# Reading a minibinder interface on Enhancer of rudimentary homolog

The target is Enhancer of rudimentary homolog from Sporadotrichida, possibly a single domain of it: MNSSVQDRKIAAESNKGHTILLLQFTPDDNSRTFLDYDDIYKCVDGLCQLYEQKLKVSNPGQNEVQYDVNALFQYLDSLKDLGCLVYNANIKGYEPKSREWIKGQIYNSLKGQATQ

The starting design is a 76-residue minibinder: QSLSNLKPLLSKLAGGGGAWWITVPAEEAEEAEEELEEIVEEVVESLDVEARLLAAFNKETNEVLLVVFLRKKARQ

A model of the two together, with the target as the first chain:
């Protein structure tokens, strides 16, 4: 089966896969949507930005928002459904990843960025 | 999992540029994908939309995730 997502040549980044985030915000099936990213690192950043935008809507007049990882994870748990597809050039296809896997990627990203 | 009510839902999602997905056991995936393809073809023909179908196998759970991506064709 050919990938239906952008057929970019993978010569430069053979194992850094295109990542498709699948989101359902509410129990209404009409709330299902997707976002795509060049890789999982961009996807993690995108999820953080999604939560930050929600916080800005909830706290009008704030230029900066502050939150810890537990708050982000609680937000992700509030989504009716959350998962992603990560392209793996070794199998020439997408692998499905769970909400728990995504949380792990977020945690690892933040741990790698720890200030101390 | 029944796909019988999916056509009205896909029609609504096509208006907004969305996606729909379902996880099925791997032994049921081929039949489910064929049924989904028929439904998607009907939606594409009736609504002038673009659609993509993707199947992703999870070897740890022996399940297949079937995903339909939908969008309206370019505006006039």
């Amino acid at each position: 089966m050919n990938s239906s997502v952008q057929d970019r040549k993978i010569a430069a980044e053979s194992n850094k896969g295109h990542t498709i985030l699948l989101l359902q915000f509410t129990p209404d099936d009409n709330s299902r949507t997707f976002l795509d990213y060049d890789d999982i690192y961009k996807c993690v950043d995108g999820l953080c930005q999604l939560y930050e935008q929600k916080l800005k809507v909830s706290n009008p007049g704030q230029n900066e928002v502050q939150y810890d990882v537990n708050a982000l994870f609680q937000y992700l748990d509030s989504l009716k459904d959350l998962g992603c597809l990560v392209y793996n050039a070794n199998i020439k296809g997408y692998e499905p990843k769970s909400r728990e896997w995504i949380k792990g990627q977020i945690y690892n990203s933040l741990k790698g960025q720890a200030t101390q | 999992q029944s796909l019988s009510n999916l056509k009205p839902l896909l029609s609504k999602l096509a208006g907004g540029g969305g996606a729909w997905w379902i996880t099925v056991p791997a032994e049921e995936a081929e039949e489910a994908e064929e049924e989904l393809e028929e439904i998607v073809e009907e939606v594409v023909e009736s609504l002038d939309v673009e659609a993509r179908l993707l199947a992703a196998f999870n070897k740890e759970t022996n399940e297949v995730l079937l995903v339909v991506f939908l969008r309206k064709k370019a505006r006039q």

The target site combines strand residues (Ile20, Leu22, Leu23, Gln24, Arg32, Thr33, Phe34, Asp81, Leu85, Tyr94 and Pro96) with a polar helical patch (Asp29, Asn30 and Ser31). The binder meets the strands with three strands of its own and the polar patch with its first helix.

All structures and binding outcomes here are computed, and none is measured. Each trial makes one or more replacements in the incumbent, the best design so far, and is compared with it.

## Trial 1: Asn58Trp

Should we expect Asn58Trp to boost binding?

Prediction: No, expect a steep decline.

Asn58, on the binder's second strand, rests against target Pro96. Aromatic rings often stack well on proline, but with tryptophan here the binder no longer finds a reliable position on the target. The large indole may need more room than this spot offers. The starting design remains the incumbent.

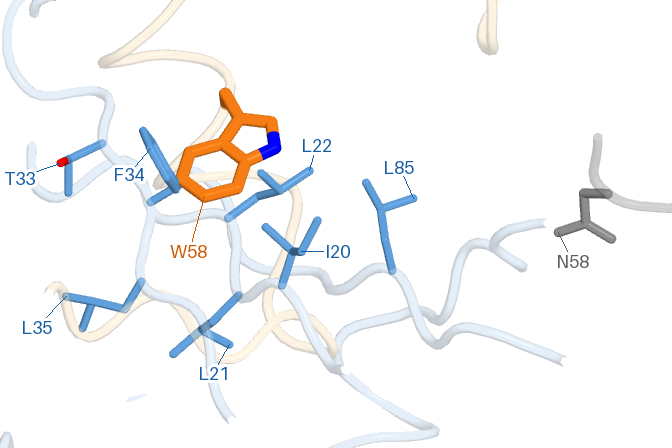
Asn58Trp is overlaid on the earlier pose with target Ile20, Leu22 and Phe34 among the residues drawn; the old side chain is gray, the new one orange and the target blue. Each close-up shows one of several predicted models, with close polar atoms joined by dashes; some don't hold up in repeat predictions, and the text doesn't count them.

## Trial 2: Phe57Tyr

Would Phe57Tyr compromise the binder's hold on the target?

Prediction: Unlikely; the hold probably stays about the same.

Phe57, also on the second strand, only grazes target Tyr94 and Pro96, and tyrosine does likewise. The added hydroxyl apparently finds nothing to do at the interface, and the incumbent stands.

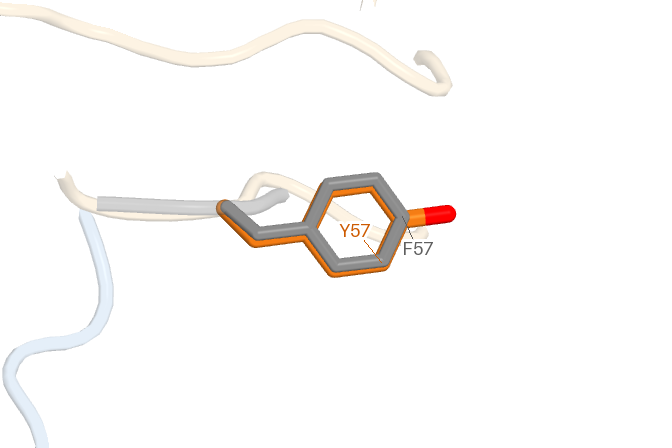
Phe57Tyr is shown with no target residue close enough to draw.

## Trial 3: Leu9Lys/Leu13Tyr/Ala19Asn

What is the binding verdict on Leu9Lys/Leu13Tyr/Ala19Asn?

Prediction: Unfavorable, with weaker binding.

In the binder's first helix, Lys9 turns a simple contact with target Asp29 into a salt bridge, while Tyr13 loses leucine's light touch on target Asp29, Asn30 and Arg32. On the first strand, Asn19 keeps alanine's contact with target Phe34 and adds a hydrogen bond to the backbone of target Arg32. Binder Arg52 also gains a salt bridge with target Asp36.

However, the backbone of binder Trp21 loses its hydrogen bond to Arg32. That loss may outweigh the new polar contacts, though no single replacement can be blamed. All three are dropped.

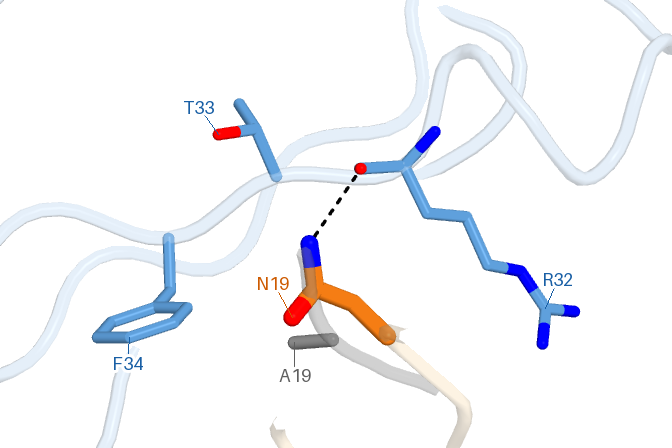
Ala19Asn is shown beside target Arg32, Thr33 and Phe34.

## Trial 4: Glu33Trp

Should we expect Glu33Trp to strengthen binding?

Prediction: No, expect a decline.

Position 33 lies in the binder's second helix, and neither side chain makes a lasting contact with the target, so the contacts do not explain the result. One possibility is that the binder's own fold prefers a charged, helix-friendly residue here to a bulky aromatic one. Glu33 stays.

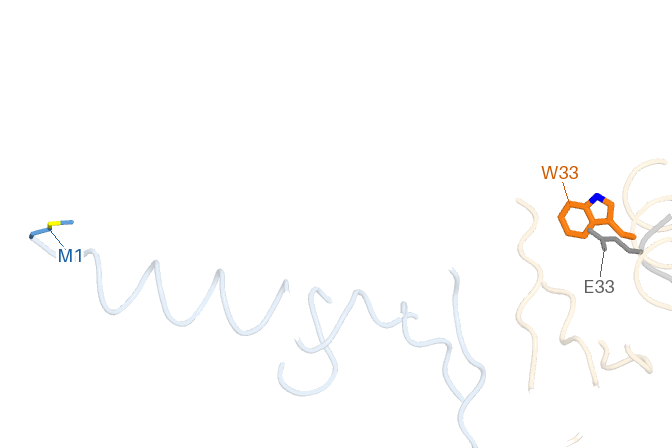
Glu33Trp is shown with target Met1.

## Trial 5: Ala19Lys/Phe57Leu/Asn58Lys

Would Ala19Lys/Phe57Leu/Asn58Lys loosen the binder's hold?

Prediction: Yes, probably severely.

In the incumbent, Ala19 lies against target Phe34, Phe57 skims target Tyr94 and Pro96, and Asn58 touches Pro96. The variant has no dependable bound arrangement. Long, charged lysines may be a poor match for these nonpolar rings, but the three effects cannot be separated. None of the replacements is kept.

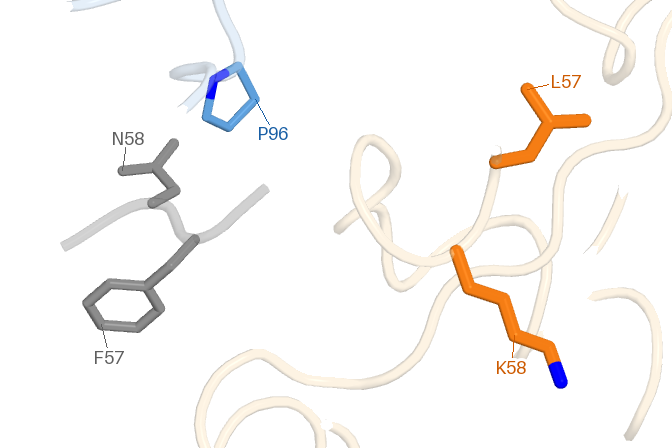
Asn58Lys and Phe57Leu are superimposed on the earlier pose near target Pro96.

## Trial 6: Gly18Ile/Ala19Val/Ala56Phe

What is the verdict on Gly18Ile/Ala19Val/Ala56Phe?

Prediction: Strongly unfavorable, with much weaker binding.

Binder Gly18, in a loop, brushes target Phe34. Ala19 sits against the same ring, and Ala56, on the second strand, meets target Pro96. With all three enlarged, the binder cannot be placed with confidence. Hydrophobic bulk helps only where there is space to fill, and at least one of these small residues may be what lets the surfaces approach closely. The incumbent is unchanged.

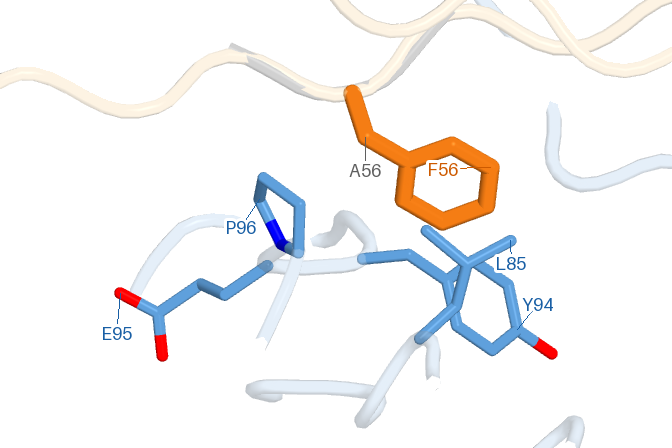
Ala56Phe is laid onto the earlier pose beside target Leu85, Tyr94, Glu95 and Pro96.

## Trial 7: Gly16Lys

Should we expect Gly16Lys to boost binding?

Prediction: Yes, a boost is likely.

Gly16, at the end of the binder's first helix, has no stable contact with the target. Lysine reaches across and forms a hydrogen bond to the backbone of target Asn30. Its long side chain and amino group suit a backbone carbonyl, and it may also steady the helix better than glycine does. This variant becomes the incumbent.

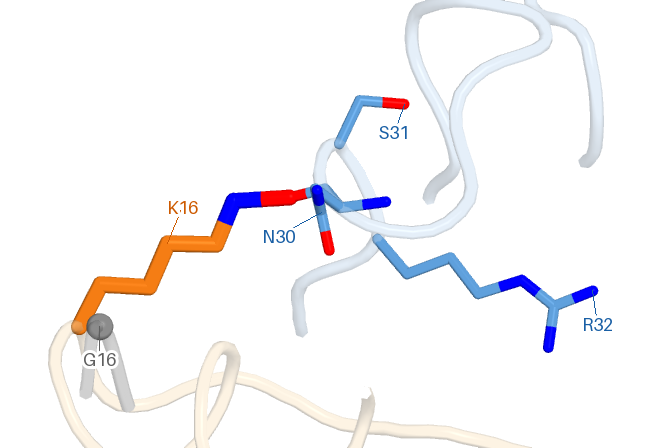
Gly16Lys is shown with target Asn30, Ser31 and Arg32.

## Trial 8: Leu9Thr

Would Leu9Thr compromise the hold on the target?

Prediction: Unlikely; the hold would probably tighten.

At this first-helix position, both leucine and threonine lie against target Asp29, and no new bond accounts for the gain. A small polar side chain is plausibly a better neighbor for a carboxylate than a greasy one. Thr9 joins Lys16 in the incumbent.

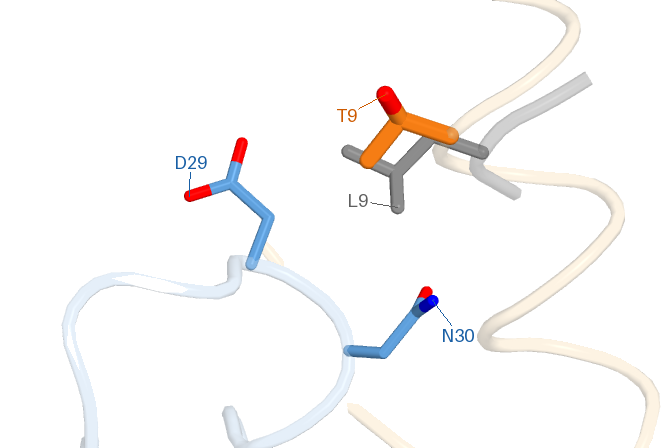
Leu9Thr is shown next to target Asp29 and Asn30.

## Trial 9: Ser2Asn

What is the binding verdict on Ser2Asn?

Prediction: Indifferent, with no real change.

Position 2 is in the loop at the binder's N-terminus, and neither residue engages the target consistently. Exchanging one small polar side chain for another probably matters little here. Ser2 stays.

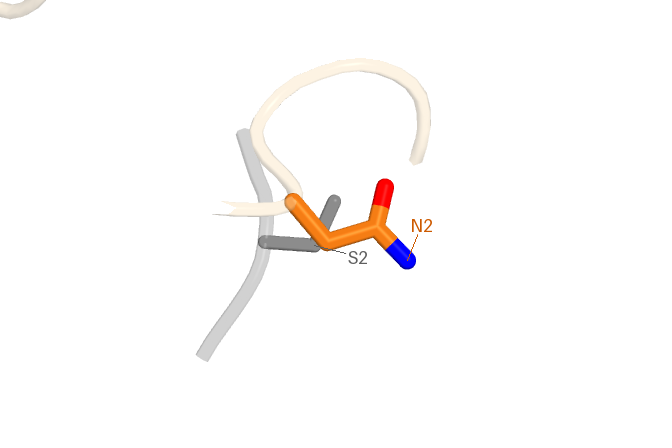
Ser2Asn is shown with no target residue within drawing range.

## Trial 10: Asn62Asp

Should we expect Asn62Asp to improve binding?

Prediction: No, expect essentially no change.

Position 62, on the binder's third strand, has no steady target partner as either amide or acid. Elsewhere, binder Trp20 gains a hydrogen bond to target Asp29, a reminder that an extra bond need not bring a predicted gain. The replacement is not carried forward.

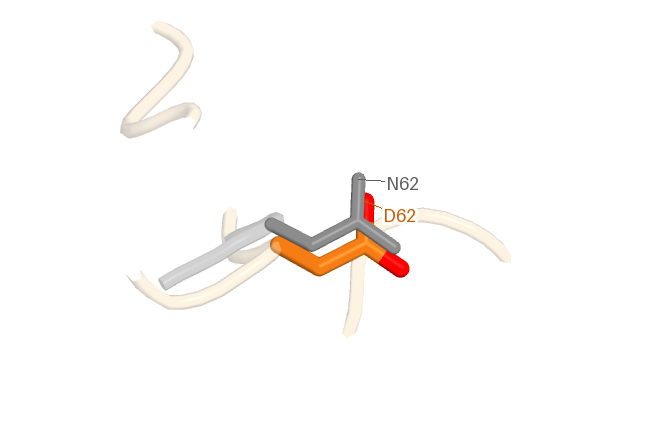
Asn62Asp is shown without target residues, as none lies close enough.

## Trial 11: Lys12Asn/Glu27Ser/Leu65Ile

Would Lys12Asn/Glu27Ser/Leu65Ile weaken the binder's hold?

Prediction: Unlikely; a firmer hold is expected.

Asn12, in the binder's first helix, touches target Asn30 as lysine does. Position 27, in the second helix, has no lasting target contact before or after. Ile65, on the third strand, takes over leucine's contact with target Pro96.

What is new is that binder Trp20 leans against target Asp29 and hydrogen-bonds to it. The bond also appears in trial 10 without benefit, so the closer fit around it may matter more. No one replacement can take the credit, and all three enter the incumbent.

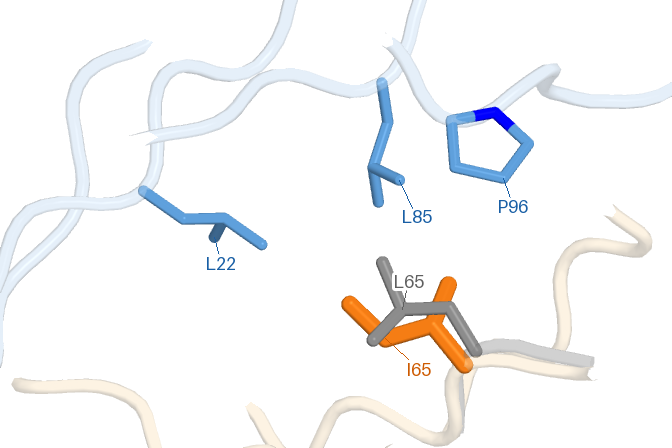
Leu65Ile is shown among target Leu22, Leu85 and Pro96.

## Trial 12: Ala19Arg

What is the verdict on Ala19Arg?

Prediction: Strongly unfavorable, with far weaker binding.

Alanine's methyl group, on the binder's first strand, lies against target Phe34. With arginine in its place, no convincing complex emerges. This time position 19 changes alone, and the simplest inference is a shortage of room. That also fits the setbacks with asparagine, lysine and valine here, although each comes with other replacements. Ala19 stays.

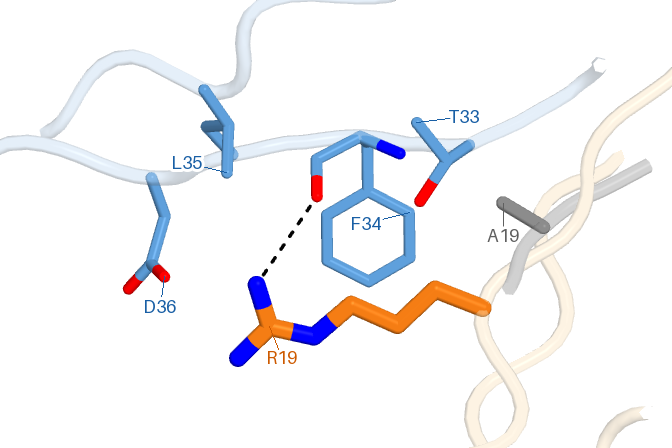
Ala19Arg is shown with target Thr33, Phe34, Leu35 and Asp36.

## Trial 13: Gly17Val

Should we expect Gly17Val to boost binding?

Prediction: No, a decline is likely.

Gly17, in the loop after the binder's first helix, only brushes target Phe34. Valine makes fuller contact with that ring, and its backbone hydrogen-bonds to target Thr33, so the contacts alone would suggest the opposite result. A beta-branched side chain restricts the backbone and may strain this glycine-rich turn. The incumbent keeps glycine.

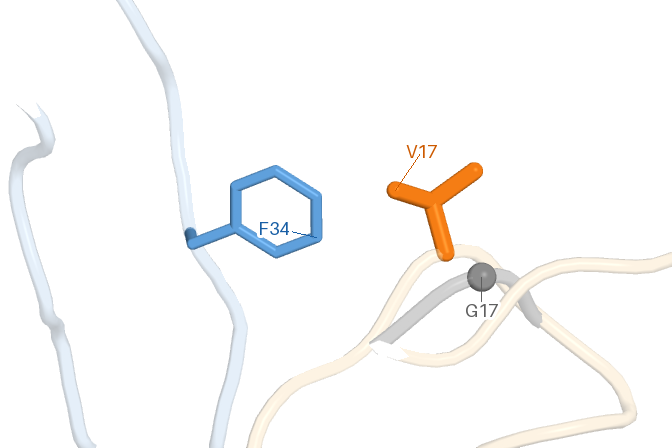
Gly17Val is shown beside target Phe34.

## Trial 14: Phe57Tyr

Would Phe57Tyr compromise the hold of the present incumbent?

Prediction: Unlikely; the hold should be much the same.

As in trial 2, either ring on the binder's second strand makes only glancing contact with target Tyr94 and Pro96. The replacements adopted since then seem to give the hydroxyl no new role, and Phe57 remains.

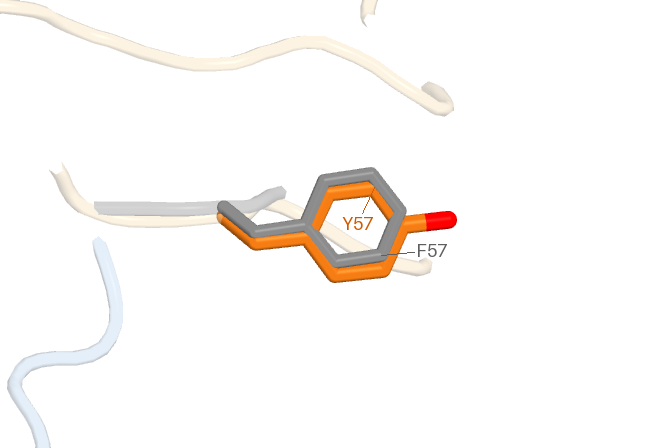
Phe57Tyr is shown in the later design, with no target residue near enough to include.

## Trial 15: Leu13Pro

What is the binding verdict on Leu13Pro?

Prediction: Unfavorable, with reduced binding.

By now Leu13, in the binder's first helix, nestles against target Asn30 and Arg32. Proline loses both contacts, and its neighbors rearrange. Binder Asn12 moves from Asn30 to target Thr33, and Ala14 meets target Phe25. Lys16 trades its bond to Asn30 for a backbone-to-backbone bond with target Phe34, while Trp20 loses its bond to target Asp29.

Proline lacks the amide hydrogen that a helix relies on, so it probably distorts this segment and pulls it off the polar patch. Leu13 is retained.

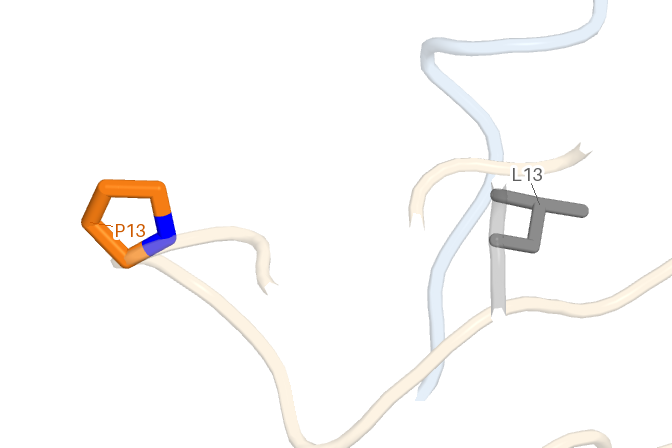
Leu13Pro is shown with the old binder laid onto the new pose and no target residue close enough to draw.

## Trial 16: Leu3Phe/Ile65Leu/Lys73Arg

Should we expect Leu3Phe/Ile65Leu/Lys73Arg to strengthen binding?

Prediction: No, expect little change.

Binder loop positions 3 and 73 have no persistent target contact in either form, and Leu65 meets target Pro96 just as isoleucine does. Binder Trp21 no longer presses against target Asp81, nor Ala56 against target Tyr94, at no evident cost. Either aliphatic residue seems acceptable at position 65, although the swap is not tested alone. The incumbent stands.

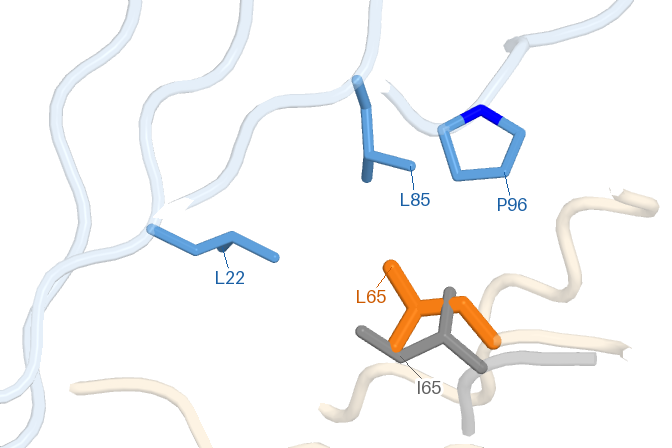
Ile65Leu is shown with target Leu22, Leu85 and Pro96.

## Trial 17: Gly17Asn

Would Gly17Asn loosen the hold on the target?

Prediction: Unlikely; the hold probably stays as it is.

Like glycine, asparagine in this binder loop only skims target Phe34. Asparagine can adopt many of the turn conformations open to glycine, whereas valine rarely does, which fits the idea that backbone shape matters most here. With no predicted gain, Gly17 stays.

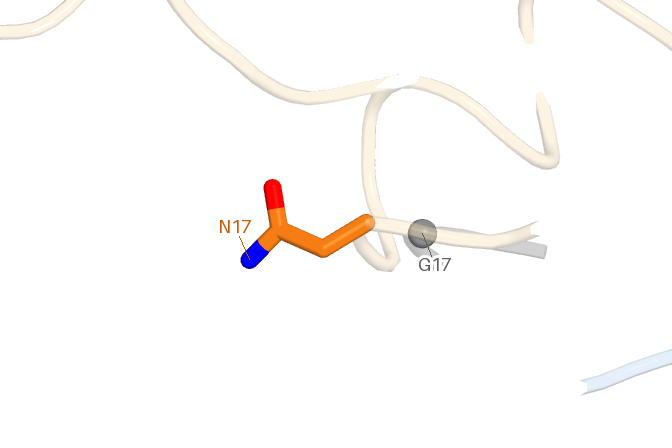
Gly17Asn is shown with no target residue close enough to appear.

## Trial 18: Asn58Phe

What is the verdict on Asn58Phe?

Prediction: Unfavorable, with weaker binding.

Phenylalanine preserves the second strand's contact with target Pro96. However, binder Ala56 loses touch with target Tyr94, and binder Arg52 comes close to the like charge of target Lys9. The ring may nudge the strand out of place, a milder form of the crowding inferred for tryptophan. Asn58 is kept.

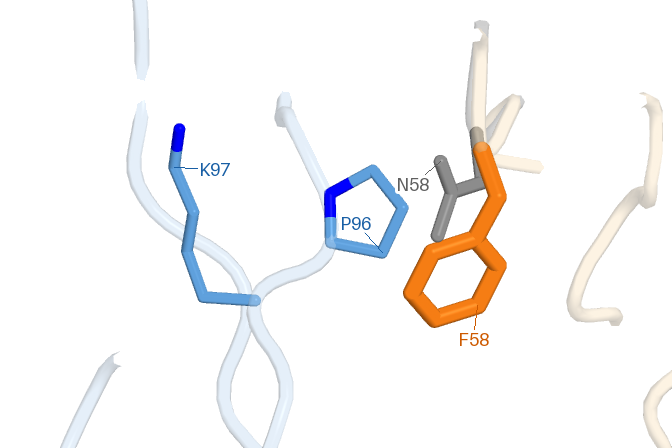
Asn58Phe is shown beside target Pro96 and Lys97.

## The final design

The best design overall is the incumbent from trial 11, which carries Leu9Thr/Lys12Asn/Gly16Lys/Glu27Ser/Leu65Ile. Its predicted binding is far better than that of the starting design, and its interface is modelled with confidence.

Its sequence is: QSLSNLKPTLSNLAGKGGAWWITVPASEAEEAEEELEEIVEEVVESLDVEARLLAAFNKETNEVILVVFLRKKARQ

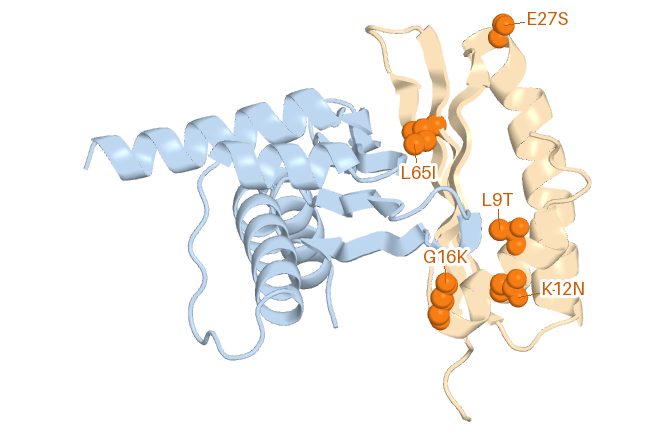
The whole final complex is shown with the target in pale blue, the binder in pale orange and the side chains that differ from the start as orange spheres.

## What this target wants from a binder

The predictions favor keeping a largely hydrophobic strand face. Binder Trp21 lies against target Leu22, Leu23, Arg32 and Asp81, with a hydrogen bond to Asp81 and another from its backbone to Arg32. Binder Leu54 covers target Leu85 and Tyr94, Val67 meets Leu22, and Phe69 meets Ile20 and Phe34. These four binder residues are never replaced, so their importance is inferred from contacts.

Beside the target's rings, the predictions favor modest side chains: alanine at binder position 19 against Phe34, alanine at 56 against Tyr94 and Pro96, and asparagine at 58 with isoleucine or leucine at 65 against Pro96.

At target Asp29 and Asn30, they favor an intact helix with polar partners. Lys16 bonds to the Asn30 backbone, Asn12 and Leu13 rest alongside, and Trp20 on the adjoining strand bonds to Asp29. Threonine is preferred to leucine at binder position 9, although it is not among the final model's main contacts.

The predictions argue against enlarging binder positions 19 and 58, and against valine at 17, proline at 13 and tryptophan at 33. Conservative replacements at the margins are expected to change little, and a new contact is best judged together with whatever it displaces.